# A minibinder on the face of a dual specificity protein phosphatase

Picture a surface made mostly of loops, with an arginine in a shallow pocket and methionine and aromatic side chains spread around it. That was the patch of our target, a dual specificity protein phosphatase, that an 85-residue minibinder covered.

The target: MPRGLSCLASPEGAEGRYETPPASELQRLMWTKKGTSNHLDEVHPGIYIGDMYAAKDKRTLQAHRITHVLNAADGKFNVNTGPSFYRDTTITYHGVEAFDMPSFDLSPFFYPAANFIKSALSSPTGKVFVHCAMGLSRSSTLVLAYLMIHENMTLVDAIKAVGANRNICPNNGFLEQLRALDTKLHCQGLSRSFNGRT

The starting binder: MAEIRIEATETEATIYAGDRVETLDITYVSATELEGYVRALAFKQGEDFEVVVQTPEGTVRARVSRDGSLRYDGDETLERLFPAR

Predicted starting complex, target first:
């Protein structure tokens, strides 16, 4: 009964297993005709990705009712806003000091960042703005990790969801780190789904 | 063909694209991010662009398509002029 197996845990005889695709296939998914490139884009309900211009534009953040800011380029030698920049607002701030280099290991920040995003969205009025310098690599990587960890998406589905609303370009190191997370999460989920249901 | 012109140093880029002029602190912006920025501009505007990036170390020329693909016209690339960013 398969008519497309992208989301089916189903039914008789559908033996499809999700496997983490190669980086080249994932890169093609990021550049669909639906993407945009505004300074700030809503990429998932209550989740915005953007650049340092949007991060420093408090009027625009307040107009979108942003309640939380995750700066994926935090630090003195980066986009150095910090909590003090937002002290005249009600915005809750979290900083990750990441550098956009393939050799930089962003993966230790996947769960802390994902938990911050989840905490922001725990309120019905919560909205989180996740940014770096350009809103393409560091910030997109952390949002993709959130979608995989807390929304139970595959990396493919997370990329499609974000890419429909914003063009993104995780560097190749970050993309491999996301692929490793995807394999870890969906190897376990795939095994349970295969054995227990359908 | 319309043009995206970028005047860049190690720390700052001024980007000219149509009516848009934007100055960015690029001290911690990678070549991948700058490529992505240009690709996203072409995609958003739905136009092909010739891209000229002028730096003290040299000039990079590329073409970017409205589908977000980018092709360098010579041997100089952004990664070559902005390594380790």
């Amino acid at each position: 009964m398969p008519r497309g197996l992208s989301c089916l845990a189903s039914p008789e005889g559908a033996e499809g297993r999700y496997e983490t695709p190669p980086a080249s296939e994932l890169q093609r998914l990021m550049w669909t005709k639906k993407g945009t490139s505004n300074h700030l884009d809503e990429v998932h309900p209550g989740i915005y990705i953007g650049d340092m211009y949007a991060a420093k534009d408090k009027r625009t953040l307040q107009a979108h009712r942003i309640t939380h800011v995750l700066n994926a380029a935090d630090g003195k030698f980066n986009v150095n806003t910090g909590p003090s920049f937002y002290r005249d607002t009600t915005i809750t701030y979290h900083g990750v000091e990441a550098f956009d280099m393939p050799s930089f290991d962003l993966s230790p920040f996947f769960y802390p960042a994902a938990n911050f995003i989840k905490s922001a969205l725990s309120s019905p009025t919560g909205k989180v703005f996740v940014h770096c310098a350009m809103g393409l690599s560091r910030s997109s990587t952390l949002v993709l990790a959130y979608l995989m960890i807390h929304e139970n998406m595959t990396l493919v589905d997370a990329i499609k969801a974000v890419g429909a609303n914003r063009n993104i370009c995780p560097n190749n190191g970050f993309l491999e780190q996301l692929r490793a997370l995807d394999t870890k999460l969906h190897c376990q989920g795939l095994s349970r789904s295969f054995n227990g249901r359908t | 063909m319309a043009e995206i012109r970028i005047e860049a140093t190690e720390t700052e880029a001024t980007i000219y694209a149509g009516d848009r002029v934007e100055t960015l602190d690029i001290t911690y912006v990678s070549a991948t991010e700058l490529e992505g920025y240009v690709r996203a501009l072409a995609f958003k505007q739905g136009e092909d662009f010739e891209v000229v990036v002028q730096t003290p170390e040299g000039t990079v020329r590329a073409r970017v398509s409205r589908d977000g693909s980018l092709r360098y016209d010579g041997d100089e690339t952004l990664e070559r002029l902005f390594p380790a960013r």

All the structures and binding effects here were computed, and none was measured. A script made each variant by changing the working design, the best binder so far.

## The loop before the first helix

We began with Tyr28Arg and Lys44Gln. The binder's Tyr28 had rested against target Phe77 and Asn78, while Lys44 grazed target Ser37. Against the working design, this variant was at a large disadvantage in predicted binding. It could not be placed reliably, perhaps because arginine suited that partly nonpolar patch poorly.

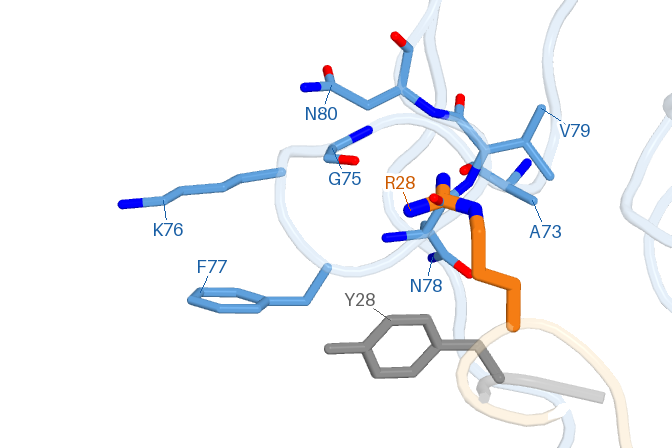
Tyr28Arg, overlaid on the earlier pose, with the old side chain gray, the new one orange, and target residues including Phe77 and Asn78 blue. Here and below, any dashes link polar atoms that lie close in one sampled model; the description keeps to bonds found in a majority of the models.

Next came Val29Lys, Lys44Leu and Arg85Met. Val29 had leaned on target Met134; Lys44 brushed target Ser37, and Arg85 target Asp100 and Met101. Predicted binding went down sharply. No clear pose emerged, though a charge beside methionine was a plausible cost.

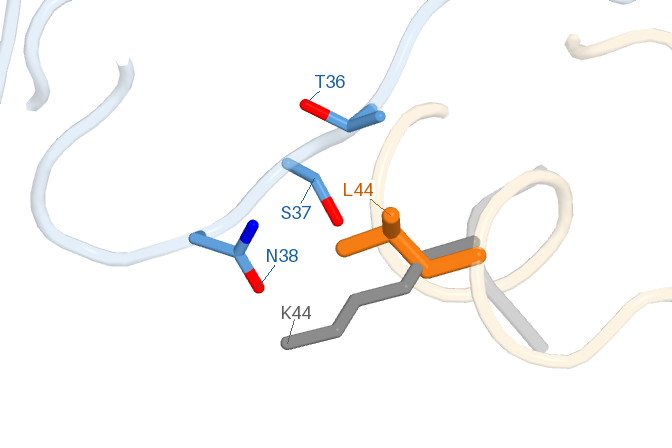
Lys44Leu, overlaid near target Thr36, Ser37 and Asn38.

Leu24Phe, Tyr28Leu, Val29Met and Asp67Ile replaced residues touching, respectively, target Tyr53, the Phe77–Asn78 pair, Met134 and, faintly, Trp31. The outcome was a predicted loss of binding. Without dependable contacts, the cause stayed open.

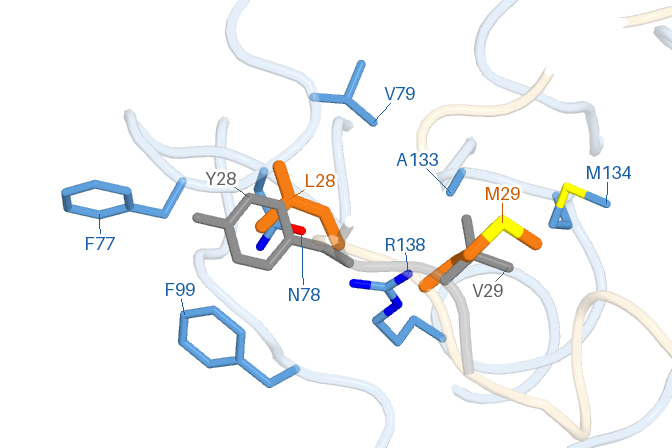
Tyr28Leu and Val29Met, overlaid near target Phe77, Asn78 and Met134.

Tyr28His, Lys44Arg and Gln54Glu revisited the neighbors of target Phe77 and Ser37; Gln54 had no steady partner. Introduced into the working design, they produced a loss in modelled binding. The binder's placement was too uncertain to say why.

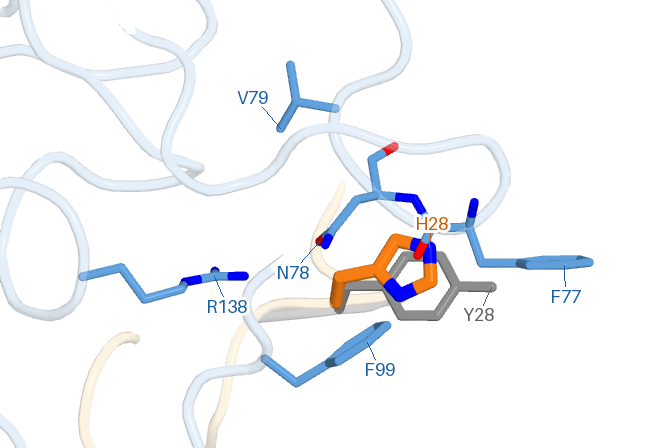
Tyr28His, overlaid near target Phe77, Asn78 and Val79.

## The helix, from the arginine pocket to the tryptophan

Arg39Asp, Ala40Tyr, Phe43Ser and Arg85Gly came together. Arg39 had lain against target Trp31, and Phe43 against target Lys33 and Lys34; the others made glancing contacts. In predicted binding, the advantage went heavily to the working design. No reliable pose remained, possibly because shorter side chains at 39 and 43 gave up packing.

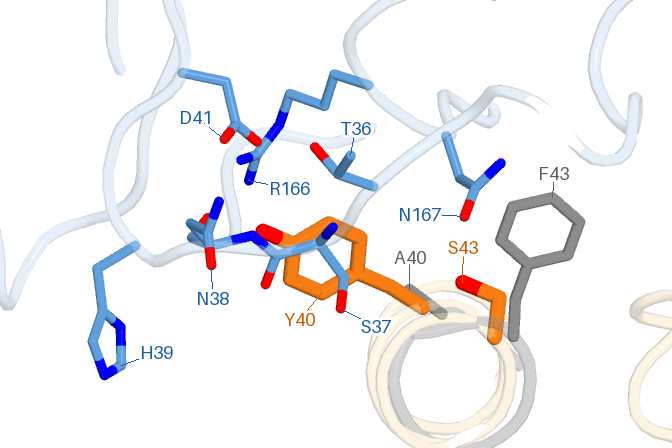
Ala40Tyr and Phe43Ser, overlaid near target Ser37 and Asn167.

Now consider Leu24Phe, Glu33Gln and Arg85Lys. Glu33 had formed a salt bridge with target Arg138, while Leu24 met target Tyr53 and Arg85 skimmed target Asp100. Computed binding fell steeply. The pose was unresolved, but neutral glutamine could not have kept a salt bridge.

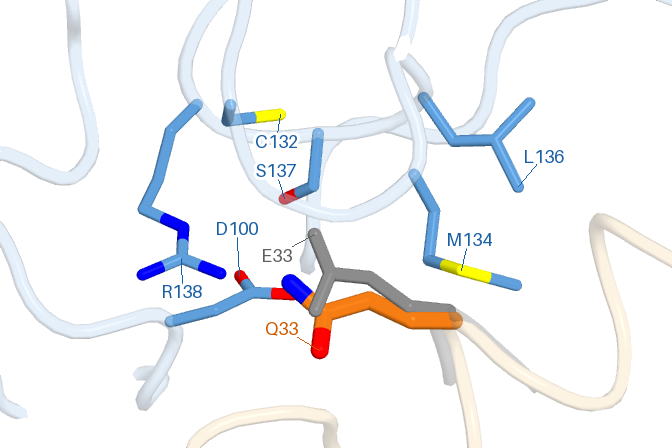
Glu33Gln, overlaid near target Asp100, Met134 and Arg138.

Arg20His, Glu33His and Arg85Trp replaced that same bridging glutamate, the lightly touching Arg85, and Arg20, which had no regular contact. The outcome was a large predicted loss of binding. No convincing arrangement appeared, and the missing negative charge was again a suspect.

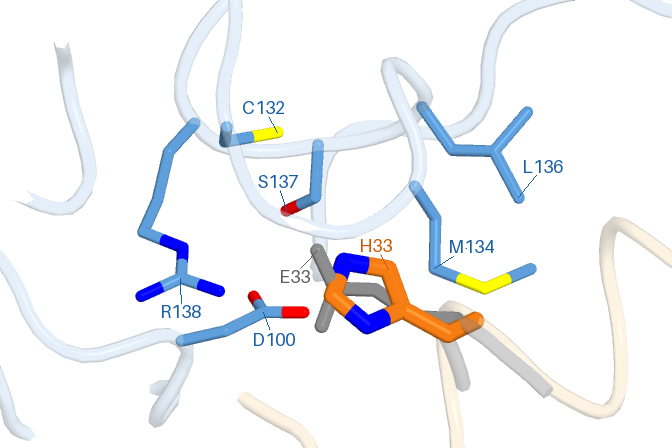
Glu33His near target Asp100, Met134 and Arg138.

Then came Thr32Lys, Leu41Gln and Asp67Trp. Thr32 had sat against target Asn171, Asp67 grazed target Trp31, and Leu41 lacked a steady partner. Together they produced a large loss in expected binding. Placement was uncertain; lysine may have been too long for position 32.

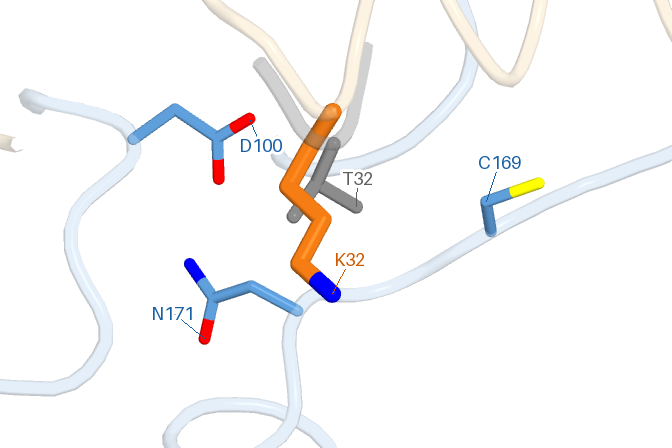
Thr32Lys, overlaid near target Asp100, Cys169 and Asn171.

Ala40Val and Phe43Met changed an alanine just reaching target Trp31 and Asn167, and a ring lying on target Lys33 and Lys34. The predicted advantage lay with the working design. No trustworthy pose explained it, though losing the ring may have mattered.

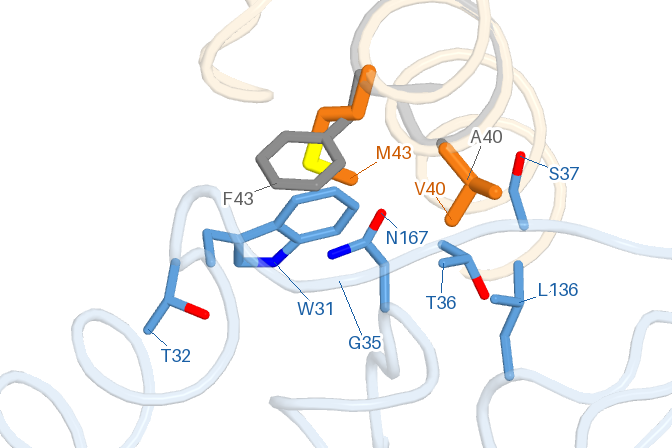
Phe43Met and Ala40Val, overlaid near target Trp31 and Asn167.

## The loop and helix together

Tyr28His, Ala42Ser, Lys44Arg and Arg80Ala followed. Only Tyr28, on target Phe77 and Asn78, and Lys44, near target Ser37, had made contact. Modelled binding went down, and the unsettled pose offered no explanation.

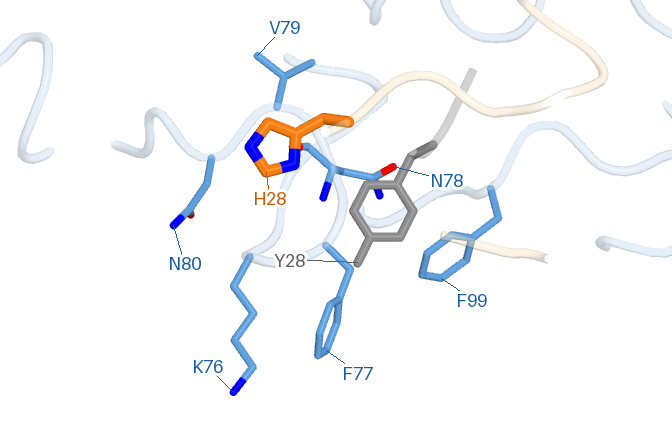
Tyr28His near target Phe77, Asn78 and Val79.

Among Arg20Lys, Val29Ile, Glu33Gln and Leu41Phe, the interface residues were Val29, on target Met134, and Glu33, paired with target Arg138. The outcome was a large loss of computed binding. Contacts could not be assigned, but the result fitted a need for that salt bridge.

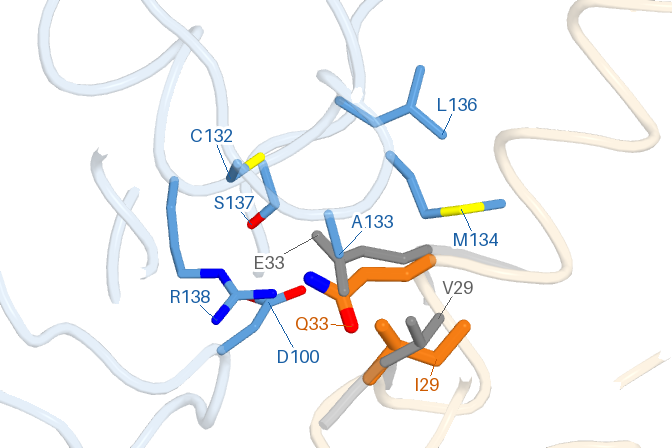
Glu33Gln and Val29Ile, overlaid near target Met134 and Arg138.

Glu22Gln and Thr23Ile, at positions without steady contacts, accompanied Leu24Val and Glu33Met, which replaced partners of target Tyr53 and Arg138. These changes produced a steep loss in predicted binding. The binder found no definite position, and methionine presumably could not stand in for a carboxylate.

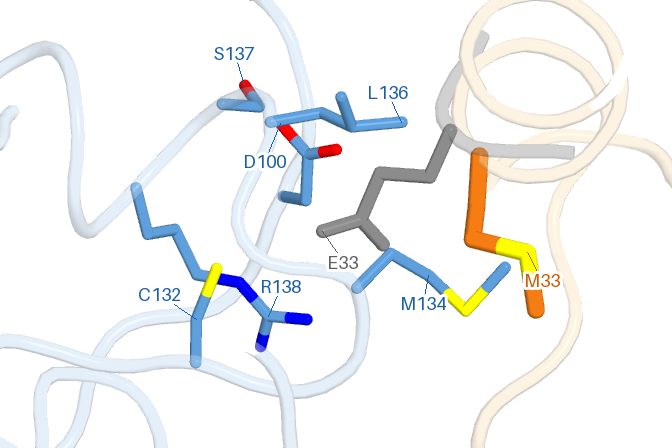
Glu33Met, overlaid near target Met134 and Arg138.

Next were Tyr28His, Ala40Ile and Gly68Ala. Tyr28 had touched target Phe77 and Asn78; Ala40 and Gly68 scarcely reached target Trp31. In predicted binding, the advantage went to the variant, which became the working design.

His28 hydrogen-bonded to the backbone of target Asn78 and packed against that residue and Val79. Ile40 met target Trp31 and Asn167, and Ala68 also settled on Trp31. Elsewhere, Thr32 gained hydrogen bonds to target Asp100, and Lys44 bonded to the backbone of target Lys33. Since Tyr28His had also appeared in losing variants, filling the space around the tryptophan was a plausible explanation, although no change was tested alone.

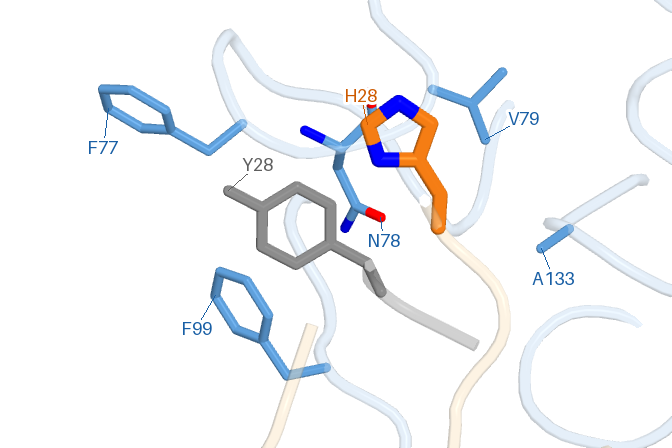
Tyr28His near target Phe77, Asn78 and Val79.

Thr32Ser and Gln45His came next. Thr32 had bonded to target Asp100 and rested on target Asn171, while Gln45 had no lasting contact. Predicted binding went up, and both changes were kept. Ser32 only brushed those partners, His45 made no steady contact, and Lys44 lost its bond to target Lys33. However, Ile40 gained packing with target Leu136, and Phe43 with target Lys33 and Lys34, so the helix may have reseated.

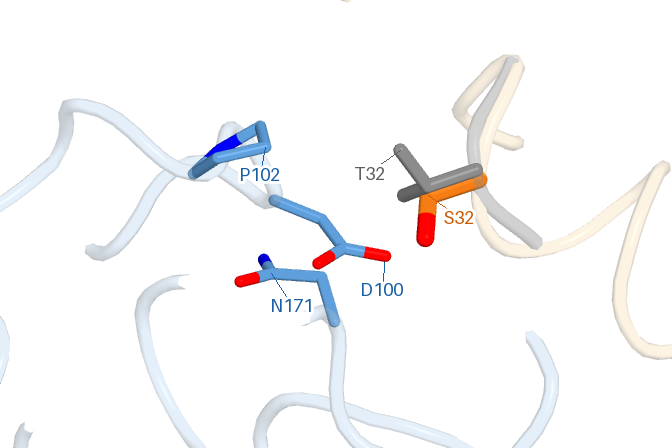
Thr32Ser near target Asp100, Pro102 and Asn171.

## The helix and the surrounding strands and loops

Take Asp25Asn, Arg39Val, Lys44Met and Ala68Val. Asp25 had packed against target Met52, Arg39 and Ala68 touched target Trp31, and the backbone of Lys44 bonded to target Lys34. The outcome was a large predicted loss of binding.

Asn25 kept a backbone bond to target Tyr53 but left Met52. Val39 still touched target Trp31, and Met44 lay on target Gly35 and Thr36. Val68, though, lost the tryptophan, and Phe43 slipped off target Lys33 and Lys34. The scattered losses of packing probably added up.

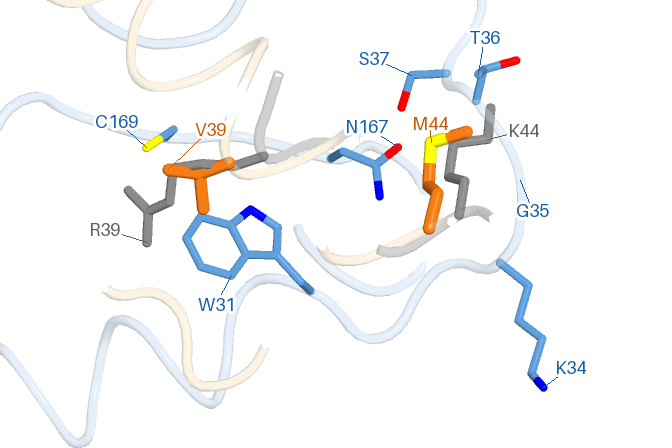
Lys44Met and Arg39Val near target Trp31, Gly35 and Thr36.

Then came Glu33Leu, Phe43Met, Ala84Ser and Arg85Ala. Glu33 had held target Arg138 and the Met134 backbone, Phe43 covered target Trp31, Lys33 and Lys34, and the tail residues skimmed target Met101 and Phe99. The set produced a large loss in modelled binding. No credible pose survived, plausibly because both the salt bridge and the ring were gone.

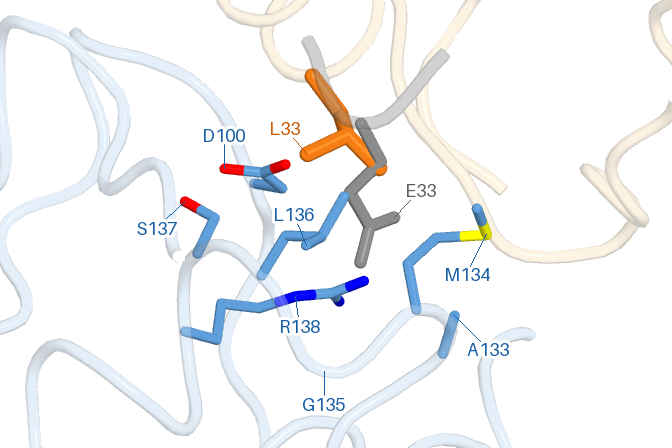
Glu33Leu near target Asp100, Met134 and Arg138.

Tyr16Thr, Ala17Val, Glu57Ala and Glu76Asp all changed residues without steady target contacts. Against the working design, the variant had the predicted advantage, and it was carried forward. The new residues also stayed off the target. His28 gained packing with target Met52, and Ser32 packed against target Asp100 and bonded to its backbone, while Ile40 and Phe43 gave up their recently added contacts. An indirect shift was possible, but the contacts did not explain the gain.

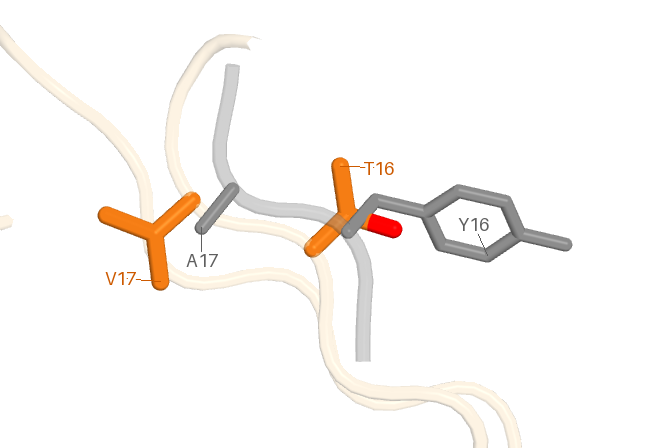
Tyr16Thr and Ala17Val, with no target residue close enough to draw.

## The whole interface

That variant was the best overall, with predicted binding far better than the start. It carried Tyr16Thr, Ala17Val, Tyr28His, Thr32Ser, Ala40Ile, Gln45His, Glu57Ala, Gly68Ala and Glu76Asp.

Its sequence: MAEIRIEATETEATITVGDRVETLDITHVSASELEGYVRILAFKHGEDFEVVVQTPAGTVRARVSRDASLRYDGDDTLERLFPAR

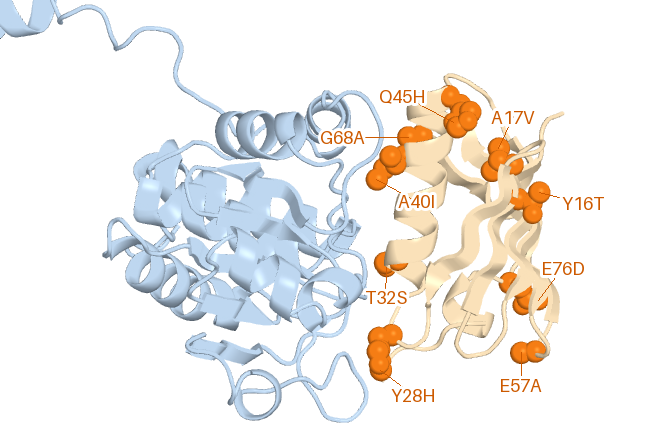
The final complex, target pale blue and binder pale orange, with side chains that differ from the start as orange spheres.

So what did this target want? Most consistently, the predictions favored glutamate at binder position 33, paired with target Arg138 despite the like charge of Asp100 nearby. Around it, the best design kept Val29 and Tyr37 against target Met134, and small hydroxyl side chains at 30 and 32 beside target Asp100.

On one flank, the predictions favored nonpolar packing around target Trp31, supplied by Ile40, Phe43 and a small Ala68, with Arg39 and Lys44 hydrogen-bonding nearby. On the other, His28 bonded to the backbone of target Asn78, and Asp25 lay against target Met52 and Tyr53.

The predictions disfavored variants that neutralized position 33, removed the ring at 43, or put long, positive side chains at 28, 29 or 32. Those changes always came with others, so each warning remained an inference.